A cysteine sat amid the loops that formed the binding site on this target, a low-complexity protein from Deltaproteobacteria, with an arginine, several asparagines and a group of tyrosines around it. The binder was a nanobody (VHH). All structures and binding effects described here were computed rather than measured, and they may be mistaken.

Target sequence: MAELNKDKFEEMVRNGEITPNVSLNGLDLRESNLRSAFLVGANMSGSKLQNSNLACANLESADLEGADLRGCNLSYTSFRNANLKNANLKKAYFEYTDFRGANLQGTNFEDTSGQKIV

Starting nanobody: EVQLVESGGGLVQPGGSLRLSCTTSTSLFDLDLVGWYRQAPGKQRELVASIPGSGRIRYADSMKGRFTISRDNARNTVFLEMNNLTTEDTAVYYCNAKNYWGLFEDENYWGQGTQVTVSS

This is the structural model for those sequences.
């Protein structure tokens, strides 16, 4: 379990303090503002991210298995080579969202909108 | 208010090259996304290329490796290098910057546009 809370994590994102492969699995980040976040290789499996702003974030190679991304803004978000197995993206918004190389086995795309790249 | 000033457009023959510049009034690090769109007569404005703050550079599929977007952070300038131009690249090219402040609180800033005309 990560030692961070939502507010501290958002502050670190704004200040550019996140390093590759940060461990955040299971963390409750609902309704967080993570725009342009650098999250390459982050361990976010099982994370609660419902209704969060991830626009322009870099989640390349991140582990998001079983993560809950319902209602997120994923405009220009990169999930290249990310593990999204069993992740829930129901009602997420896409705009040039990049899923190339991602593991999408069991990923829920119900009621999503916008343009994605697979 | 972010101001965007484009330059570098003009008339070029098919097969030619141009370099467009866009200088922003704020640090590029304060913008979530900076990029280029174009609008040909009678068509909708379309993405050409964009540089997000931390994601991968995006190109429209029609560019087919002919265009390169880059930036000079010290000069707050974004460039579009366009090679092997054809008449179908004729359009007004607009610099655009975006911030996504909240889930539905985004802002768009547009330059005045620079004309690119590809003609023999």
């Amino acid at each position: 379990m990560a030692e961070l809370n939502k507010d501290k994590f958002e502050e670190m994102v704004r200040n550019g303090e996140i390093t590759p492969n940060v461990s955040l699995n299971g963390l409750d980040l609902r309704e967080s503002n993570l725009r342009s976040a650098f999250l390459v290789g982050a361990n976010m499996s099982g994370s609660k991210l419902q209704n969060s702003n991830l626009a322009c974030a870099n989640l390349e190679s991140a582990d998001l298995e079983g993560a809950d991304l319902r209602g997120c803004n994923l405009s220009y978000t990169s999930f290249r080579n990310a593990n999204l197995k069993n992740a829930n993206l129901k009602k997420a918004y896409f705009e040039y969202t990049d899923f190339r190389g991602a593991n999408l086995q069991g990923t829920n795309f119900e009621d999503t909108s916008g343009q994605k790249i697979v | 208010e972010v101001q965007l000033v484009e330059s570098g457009g003009g008339l070029v023959q098919p097969g030619g090259s141009l370099r467009l510049s866009c200088t922003t009034s704020t640090s590029l690090f304060d913008l979530d996304l900076v990029g280029w769109y174009r609008q040909a007569p009678g068509k909708q404005r379309e993405l050409v290329a964009s540089i997000p703050g931390s994601g991968r550079i995006r190109y429209a599929d029609s560019m087919k490796g002919r265009f390169t977007i880059s930036r000079d952070n010290a000069r707050n300038t974004v460039f579009l290098e366009m090679n092997n131009l054809t008449t179908e690249d004729t359009a007004v090219y607009y610099c655009n910057a975006k911030n996504y402040w909240g889930l539905f609180e985004d802002e768009n800033y547009w330059g005045q546009g620079t004309q690119v005309t590809v003609s023999s």

Numbering runs sequentially along each chain and follows no antibody scheme. In the starting model, the binder's Asp32 in CDR1 and Tyr100 in CDR3 both rested against that cysteine, Cys56. CDR3 continued along the target's asparagines, while CDR2 and nearby framework residues reached target Glu60, Tyr76, Arg80 and Tyr96. Each variant carried one substitution in the binder and was compared with the reference, meaning the best design up to that point.

Our model estimated that Trp101→Pro, in CDR3, boosted binding. The tryptophan had lain against target Arg35 and made a backbone hydrogen bond to target Asn33. Proline kept that bond, and both it and the binder's Tyr100 gained backbone bonds to Arg35, although binder Ser54 lost its bond to target Ser36. Proline's ring restricts the backbone, so it may have held the loop in a shape suited to these bonds. This variant became the reference.

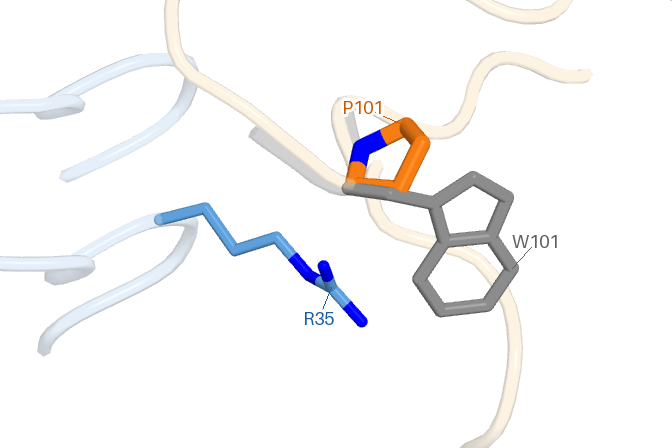
Trp101→Pro beside target Arg35, with the old side chain in gray, the new one in orange and the target's residues in blue. Only one of the repeated predictions is pictured each time, with dashes for its possible hydrogen bonds; a bond that most other predictions lack is treated as absent in the text.

With Leu103→Gln, also in CDR3, the binder's predicted hold on the target loosened. Leucine had nestled against target Asn51, Ser52, Asn53 and Asn73, with a backbone hydrogen bond to Asn73. Glutamine retained only the Asn51 contact and bonded to the backbone of target Gly71, and the binder shifted its position. Although this patch is polar, leucine's fit apparently mattered more than a new hydrogen bond.

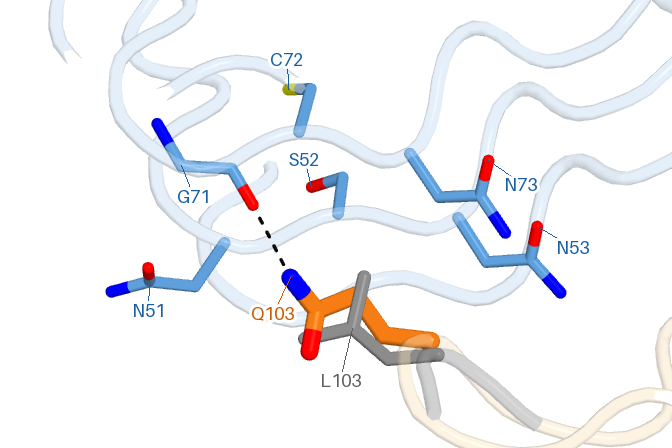
Leu103→Gln with target Asn51, Ser52, Asn53, Gly71 and Asn73.

With Tyr100→Arg, the modelled association seemed to deteriorate sharply. The tyrosine had covered target Ala55, Cys56 and Ser75 while its backbone bonded to target Arg35 and Asn53. The arginine variant could not be placed reliably on the target. A flexible, charged side chain was probably a poor replacement for a flat ring over these small, uncharged residues.

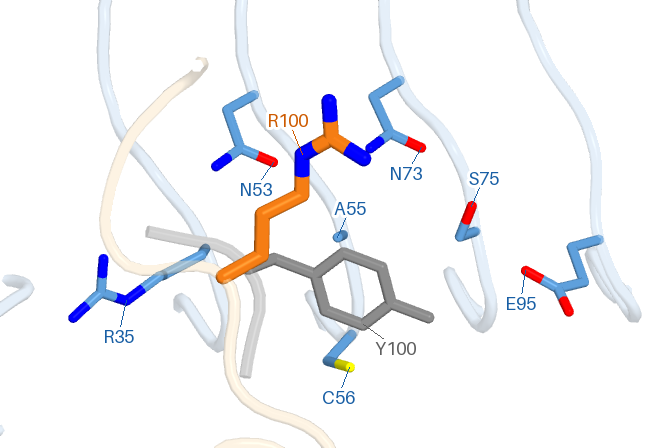
Tyr100→Arg, laid onto the earlier design's pose, with target Arg35, Asn53, Ala55, Cys56 and Ser75.

For Tyr100→Phe, the predicted binding call was essentially unchanged relative to the reference. Phenylalanine preserved both backbone bonds and the contacts with target Ala55, Cys56 and Ser75. It also reached target Tyr76, as did the binder's Arg58. This suggested that the ring did the work and the hydroxyl was dispensable. The reference kept its tyrosine.

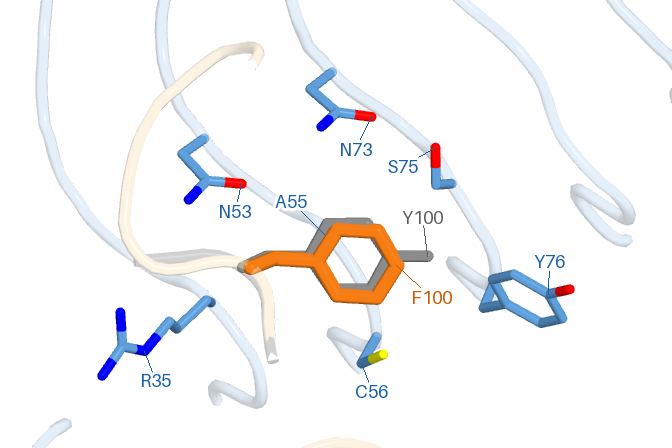
Tyr100→Phe with target Ala55, Cys56, Ser75 and Tyr76.

Arg56→Ile was made in CDR2, and the computed outcome was no appreciable change in binding. In this reference's model, the arginine only grazed target Gly16 and Phe38. Isoleucine settled against Phe38, a reasonable hydrophobic pairing, but it brought no evident benefit and was not carried forward.

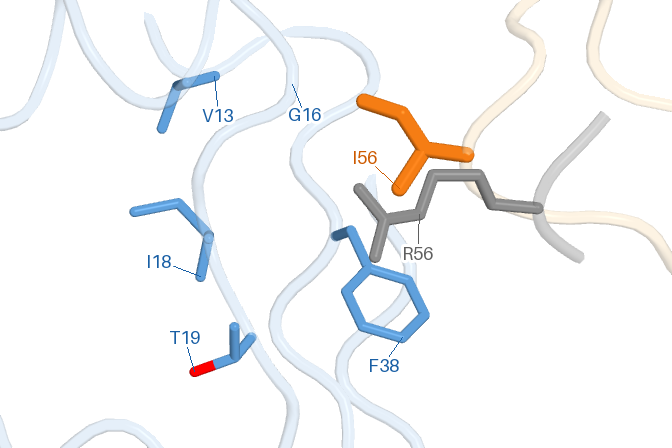
Arg56→Ile with target Val13, Gly16, Ile18, Thr19 and Phe38.

When Leu103→Phe was introduced into the reference, predicted binding declined steeply. Phenylalanine still met target Asn51 and Ser52 but lost leucine's contacts with Asn53 and Asn73, including the backbone bond. New contacts from binder Arg56 to target Arg80 and from binder Arg58 to target Tyr76 did not compensate. The larger, rigid ring may have been unable to sit as leucine did.

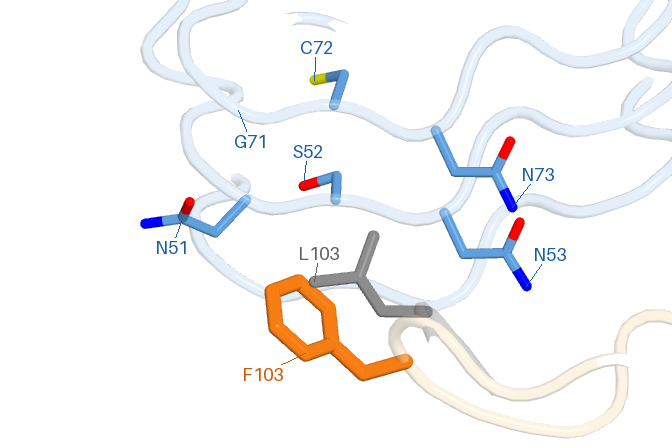
Leu103→Phe with target Asn51, Ser52, Asn53 and Asn73.

Our model estimated that Pro101→Ala greatly diminished binding. Where proline had made backbone hydrogen bonds to target Asn33 and Arg35, alanine hardly reached either residue. CDR2 picked up contacts with target Ser36, Arg80 and Tyr96, but these did not offset the loss. Without the proline ring, CDR3 was plausibly freer to drift from the surface.

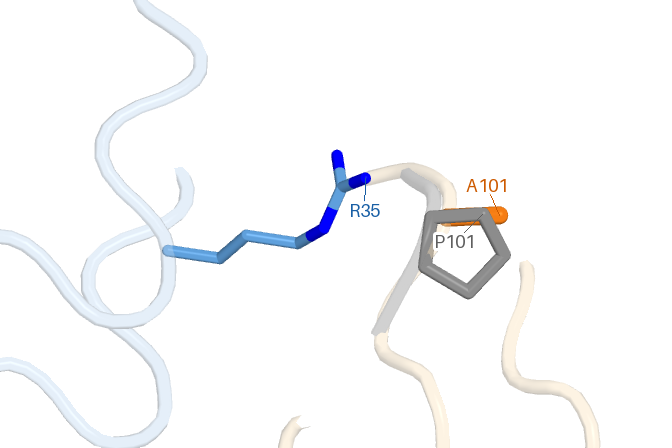
Pro101→Ala beside target Arg35.

With Pro101→Ser, the binder's computed hold loosened. Serine retained the backbone bonds to target Asn33 and Arg35, and binder Arg56 gained a contact with target Arg80, so the contacts alone did not explain the decline. The result was consistent with proline contributing through its rigidity.

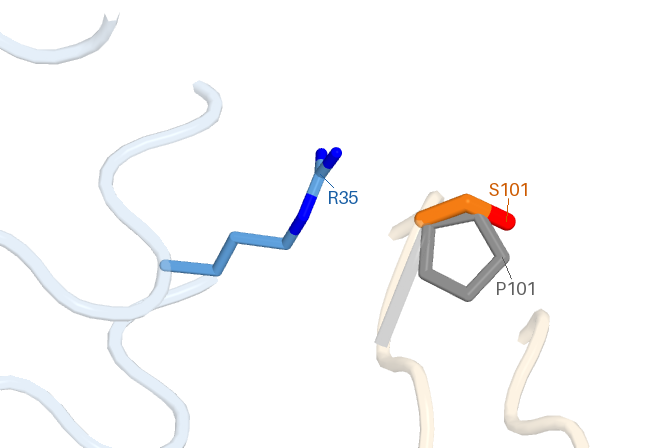
Pro101→Ser beside target Arg35.

With Pro101→Gln, the predicted association seemed to deteriorate. Glutamine kept the backbone bond to target Asn33 but engaged target Arg35 through its side chain instead of its backbone, and binder Ser54 regained its bond to target Ser36. A bond from a long, mobile side chain was probably worth less than a constrained loop. Proline stayed in the reference.

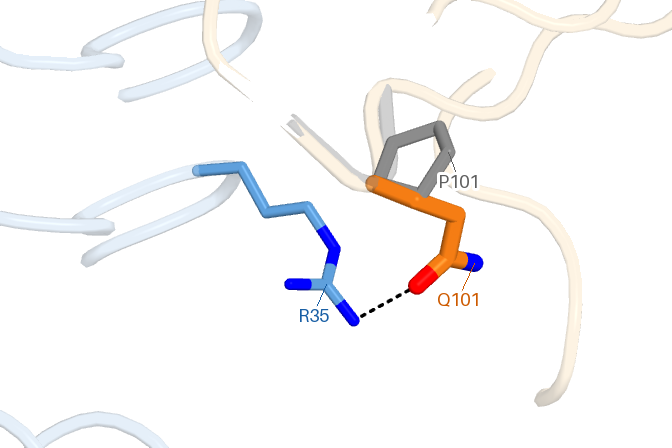
Pro101→Gln beside target Arg35.

For Lys98→Pro, near the base of CDR3, the prediction was much weaker binding than the reference. Lysine had leaned on target Tyr76, and the proline variant gave no dependable arrangement of the complex. Proline lacks a backbone NH and fits poorly in most strands, so here it may have distorted the segment that supports the loop.

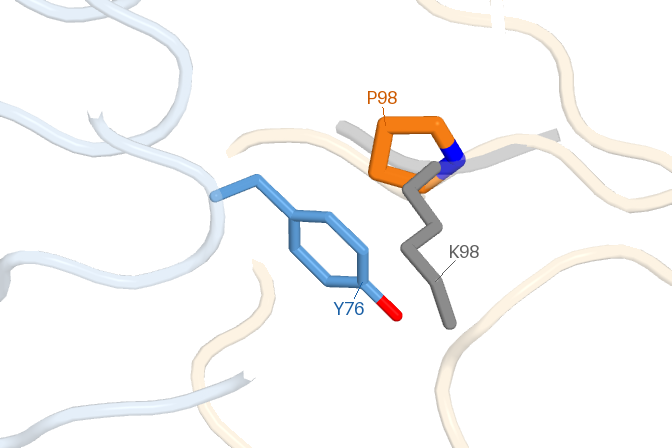
Lys98→Pro, laid onto the earlier design's pose, beside target Tyr76.

Tyr100→Val was made in CDR3, and the outcome was a large decline in predicted binding. The model no longer settled on a trustworthy position for the binder. Valine is hydrophobic but short and branched, and it probably could not span target Ala55, Cys56 and Ser75 as tyrosine had. Together with the arginine and phenylalanine variants, this pointed to a need for an aromatic ring.

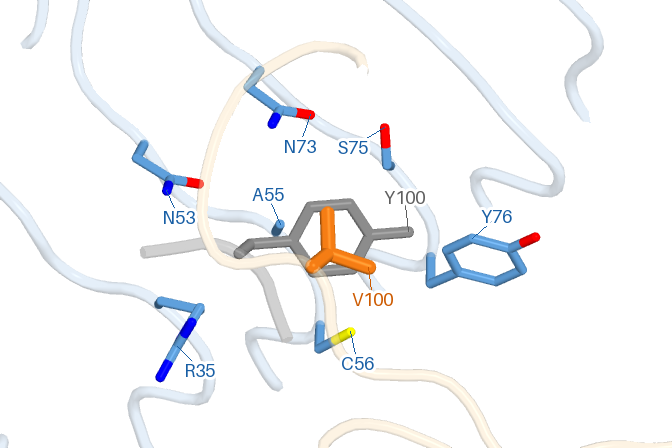
Tyr100→Val with target Ala55, Cys56, Ser75 and Tyr76.

When Arg56→His was introduced, modelled binding held about steady. Histidine lay against target Arg80, replacing arginine's glancing contacts with target Gly16 and Phe38. The binder's Arg58 also gained a contact with target Tyr76 and a bond to the backbone of target Tyr96. The added contacts brought no clear gain, and the reference kept Arg56.

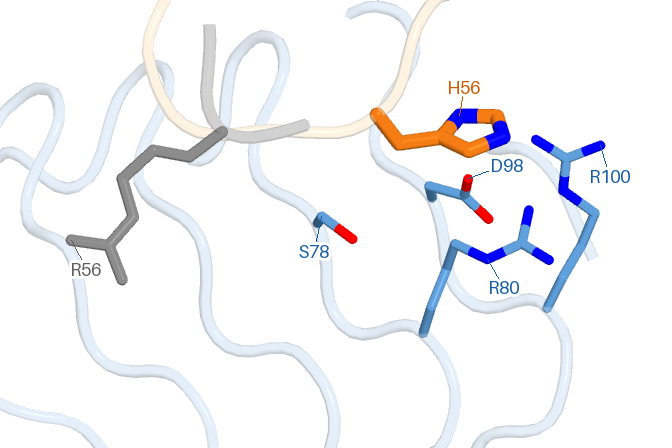
Arg56→His, with the old binder laid onto the new pose, near target Ser78, Arg80, Asp98 and Arg100.

Our model estimated that Gly53→Leu, in CDR2, boosted binding. Glycine had made no consistent contact, whereas leucine rested on target Ser36. Next to it, binder Ser54 gained a hydrogen bond to the Ser36 backbone and another from its own backbone to target Asn58. Leucine may have both filled unused space and steadied the loop. It joined Pro101 in the new reference.

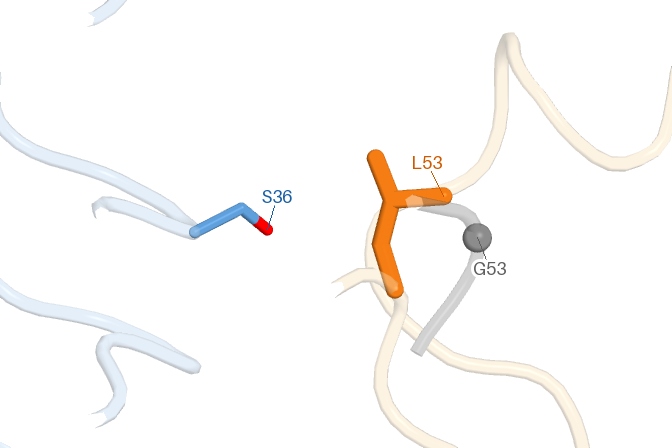
Gly53→Leu beside target Ser36.

With Pro52→Thr, the binder's predicted hold loosened. This CDR2 proline had no lasting contact with the target, and threonine merely brushed target Cys56. Binder Ser54, however, lost its bonds to target Ser36 and Asn58, while binder Arg56 gained a contact with target Ser78. Proline probably helped indirectly, by shaping the loop for its neighbors, and it was retained.

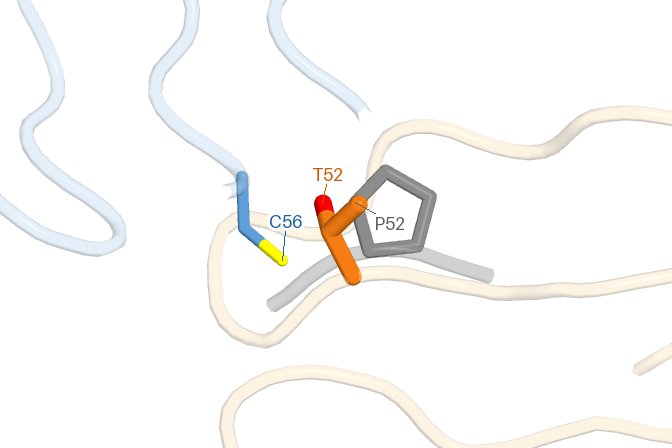
Pro52→Thr beside target Cys56.

With Asp32→Leu, in CDR1, the computed association seemed to deteriorate severely. Aspartate had formed a salt bridge with target Arg35 and a hydrogen bond with target Ser36, besides touching Cys56. Leucine is roughly similar in shape but can make neither polar interaction, which likely explained why no convincing complex emerged.

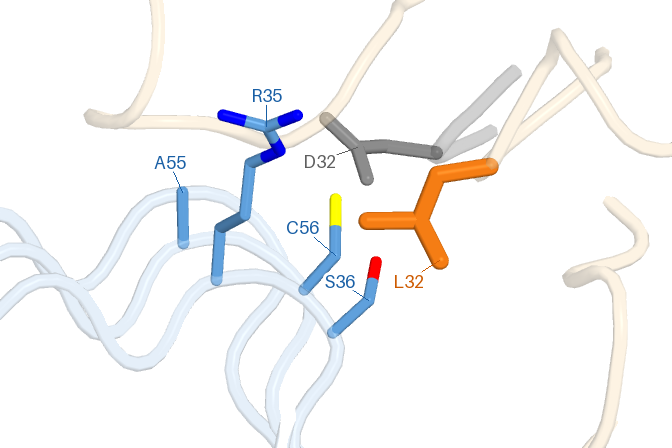
Asp32→Leu, laid onto the earlier design's pose, with target Arg35, Ser36, Ala55 and Cys56.

For Arg58→Val, in CDR2, the predicted binding call was an improvement on the reference. Arginine had lain against target Tyr76 and bonded to the backbones of target Tyr76, Thr77 and Tyr96. Valine gave up those bonds and sat against both tyrosines. Elsewhere, binder Pro52 met target Cys56, binder Tyr37 and Lys98 lost their contacts with Tyr76, and binder Lys64 approached the similarly charged target Arg100. A compact hydrophobic group apparently suited the two rings well enough to outweigh these costs. The variant became the reference.

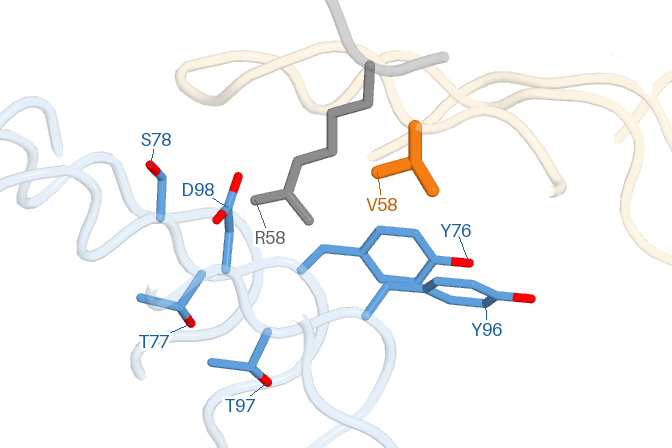
Arg58→Val with target Tyr76, Thr77, Ser78 and Tyr96.

Arg56→Glu was made in that design, and the outcome was a decline in predicted binding. In this reference, the arginine formed a salt bridge with target Glu60 while lying against the positive target Arg80. Glutamate stayed against Arg80 but put a negative charge near Glu60. Binder Phe104 also lost its contact with target Tyr93, though binder Tyr37 regained its bond to target Tyr76. Since isoleucine and histidine had been tolerated in an earlier reference, repulsion from Glu60 was a likelier cause than a strict need for arginine.

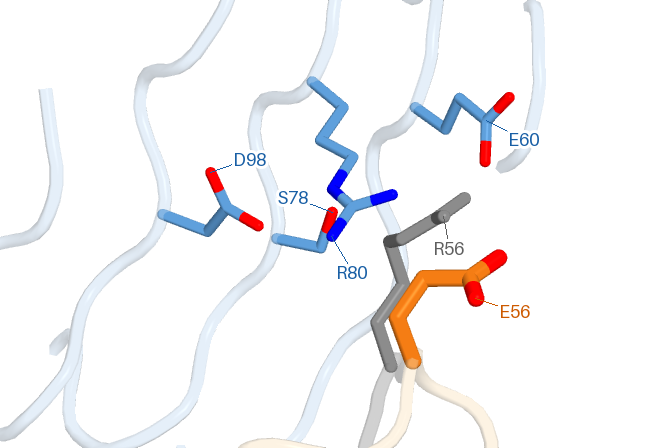
Arg56→Glu with target Glu60, Ser78, Arg80 and Asp98.

When Leu103→Phe was introduced into the reference now carrying Leu53 and Val58, predicted binding declined steeply. This time the backbone bond to target Asn73 and the contact with Asn53 survived, but the ring left target Asn51 and Ser52 for Glu31 and Ser32. Binder Phe104 also parted from target Tyr93. Similar outcomes in two backgrounds suggested that this spot favored leucine's shape over greater hydrophobic bulk.

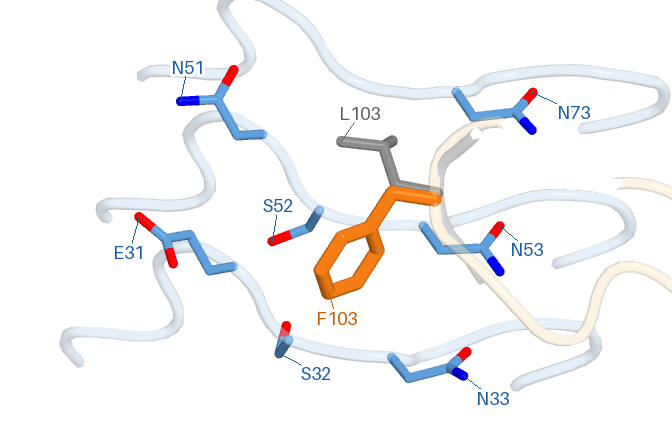
Leu103→Phe with target Glu31, Ser32, Asn51, Ser52, Asn53 and Asn73.

The best design overall combined Gly53→Leu, Arg58→Val and Trp101→Pro. It was predicted to bind far better than the starting nanobody, and its interface was modelled with confidence.

Final nanobody: EVQLVESGGGLVQPGGSLRLSCTTSTSLFDLDLVGWYRQAPGKQRELVASIPLSGRIVYADSMKGRFTISRDNARNTVFLEMNNLTTEDTAVYYCNAKNYPGLFEDENYWGQGTQVTVSS

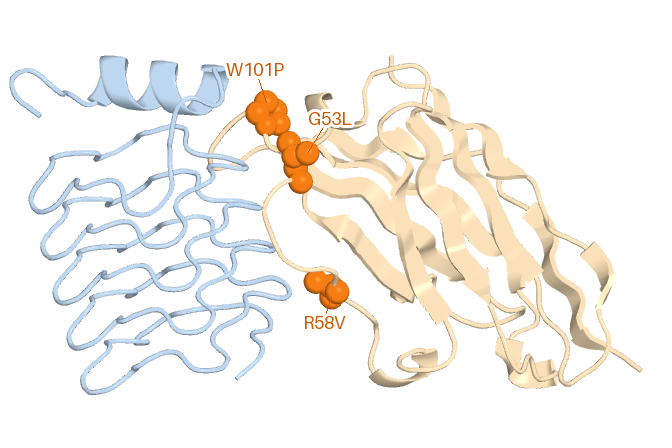
The whole final complex, with the target in pale blue, the binder in pale orange and the side chains that differ from the start as orange spheres.

The predictions favored a binder anchored around target Cys56 and Arg35. That meant an aromatic ring, tyrosine or phenylalanine, at binder position 100 and an aspartate at 32 to pair with the arginine. In the rest of CDR3, they favored proline at 101, probably to set the backbone, and leucine at 103 against the target's asparagine patch. In CDR2, they favored proline at 52, leucine at 53 against target Ser36, and a compact hydrophobic valine at 58 against target Tyr76 and Tyr96. Binder position 56 was more permissive, accepting arginine, isoleucine or histidine.

The substitutions to avoid, by the same predictions, were a hydrophobic replacement for the binder's Asp32, a nonaromatic residue at 100, a polar or bulkier one at 103, and a negative charge at 56 near target Glu60. Proline's value depended on its place: removing it from 52 or 101 weakened predicted binding, and so did adding it at 98.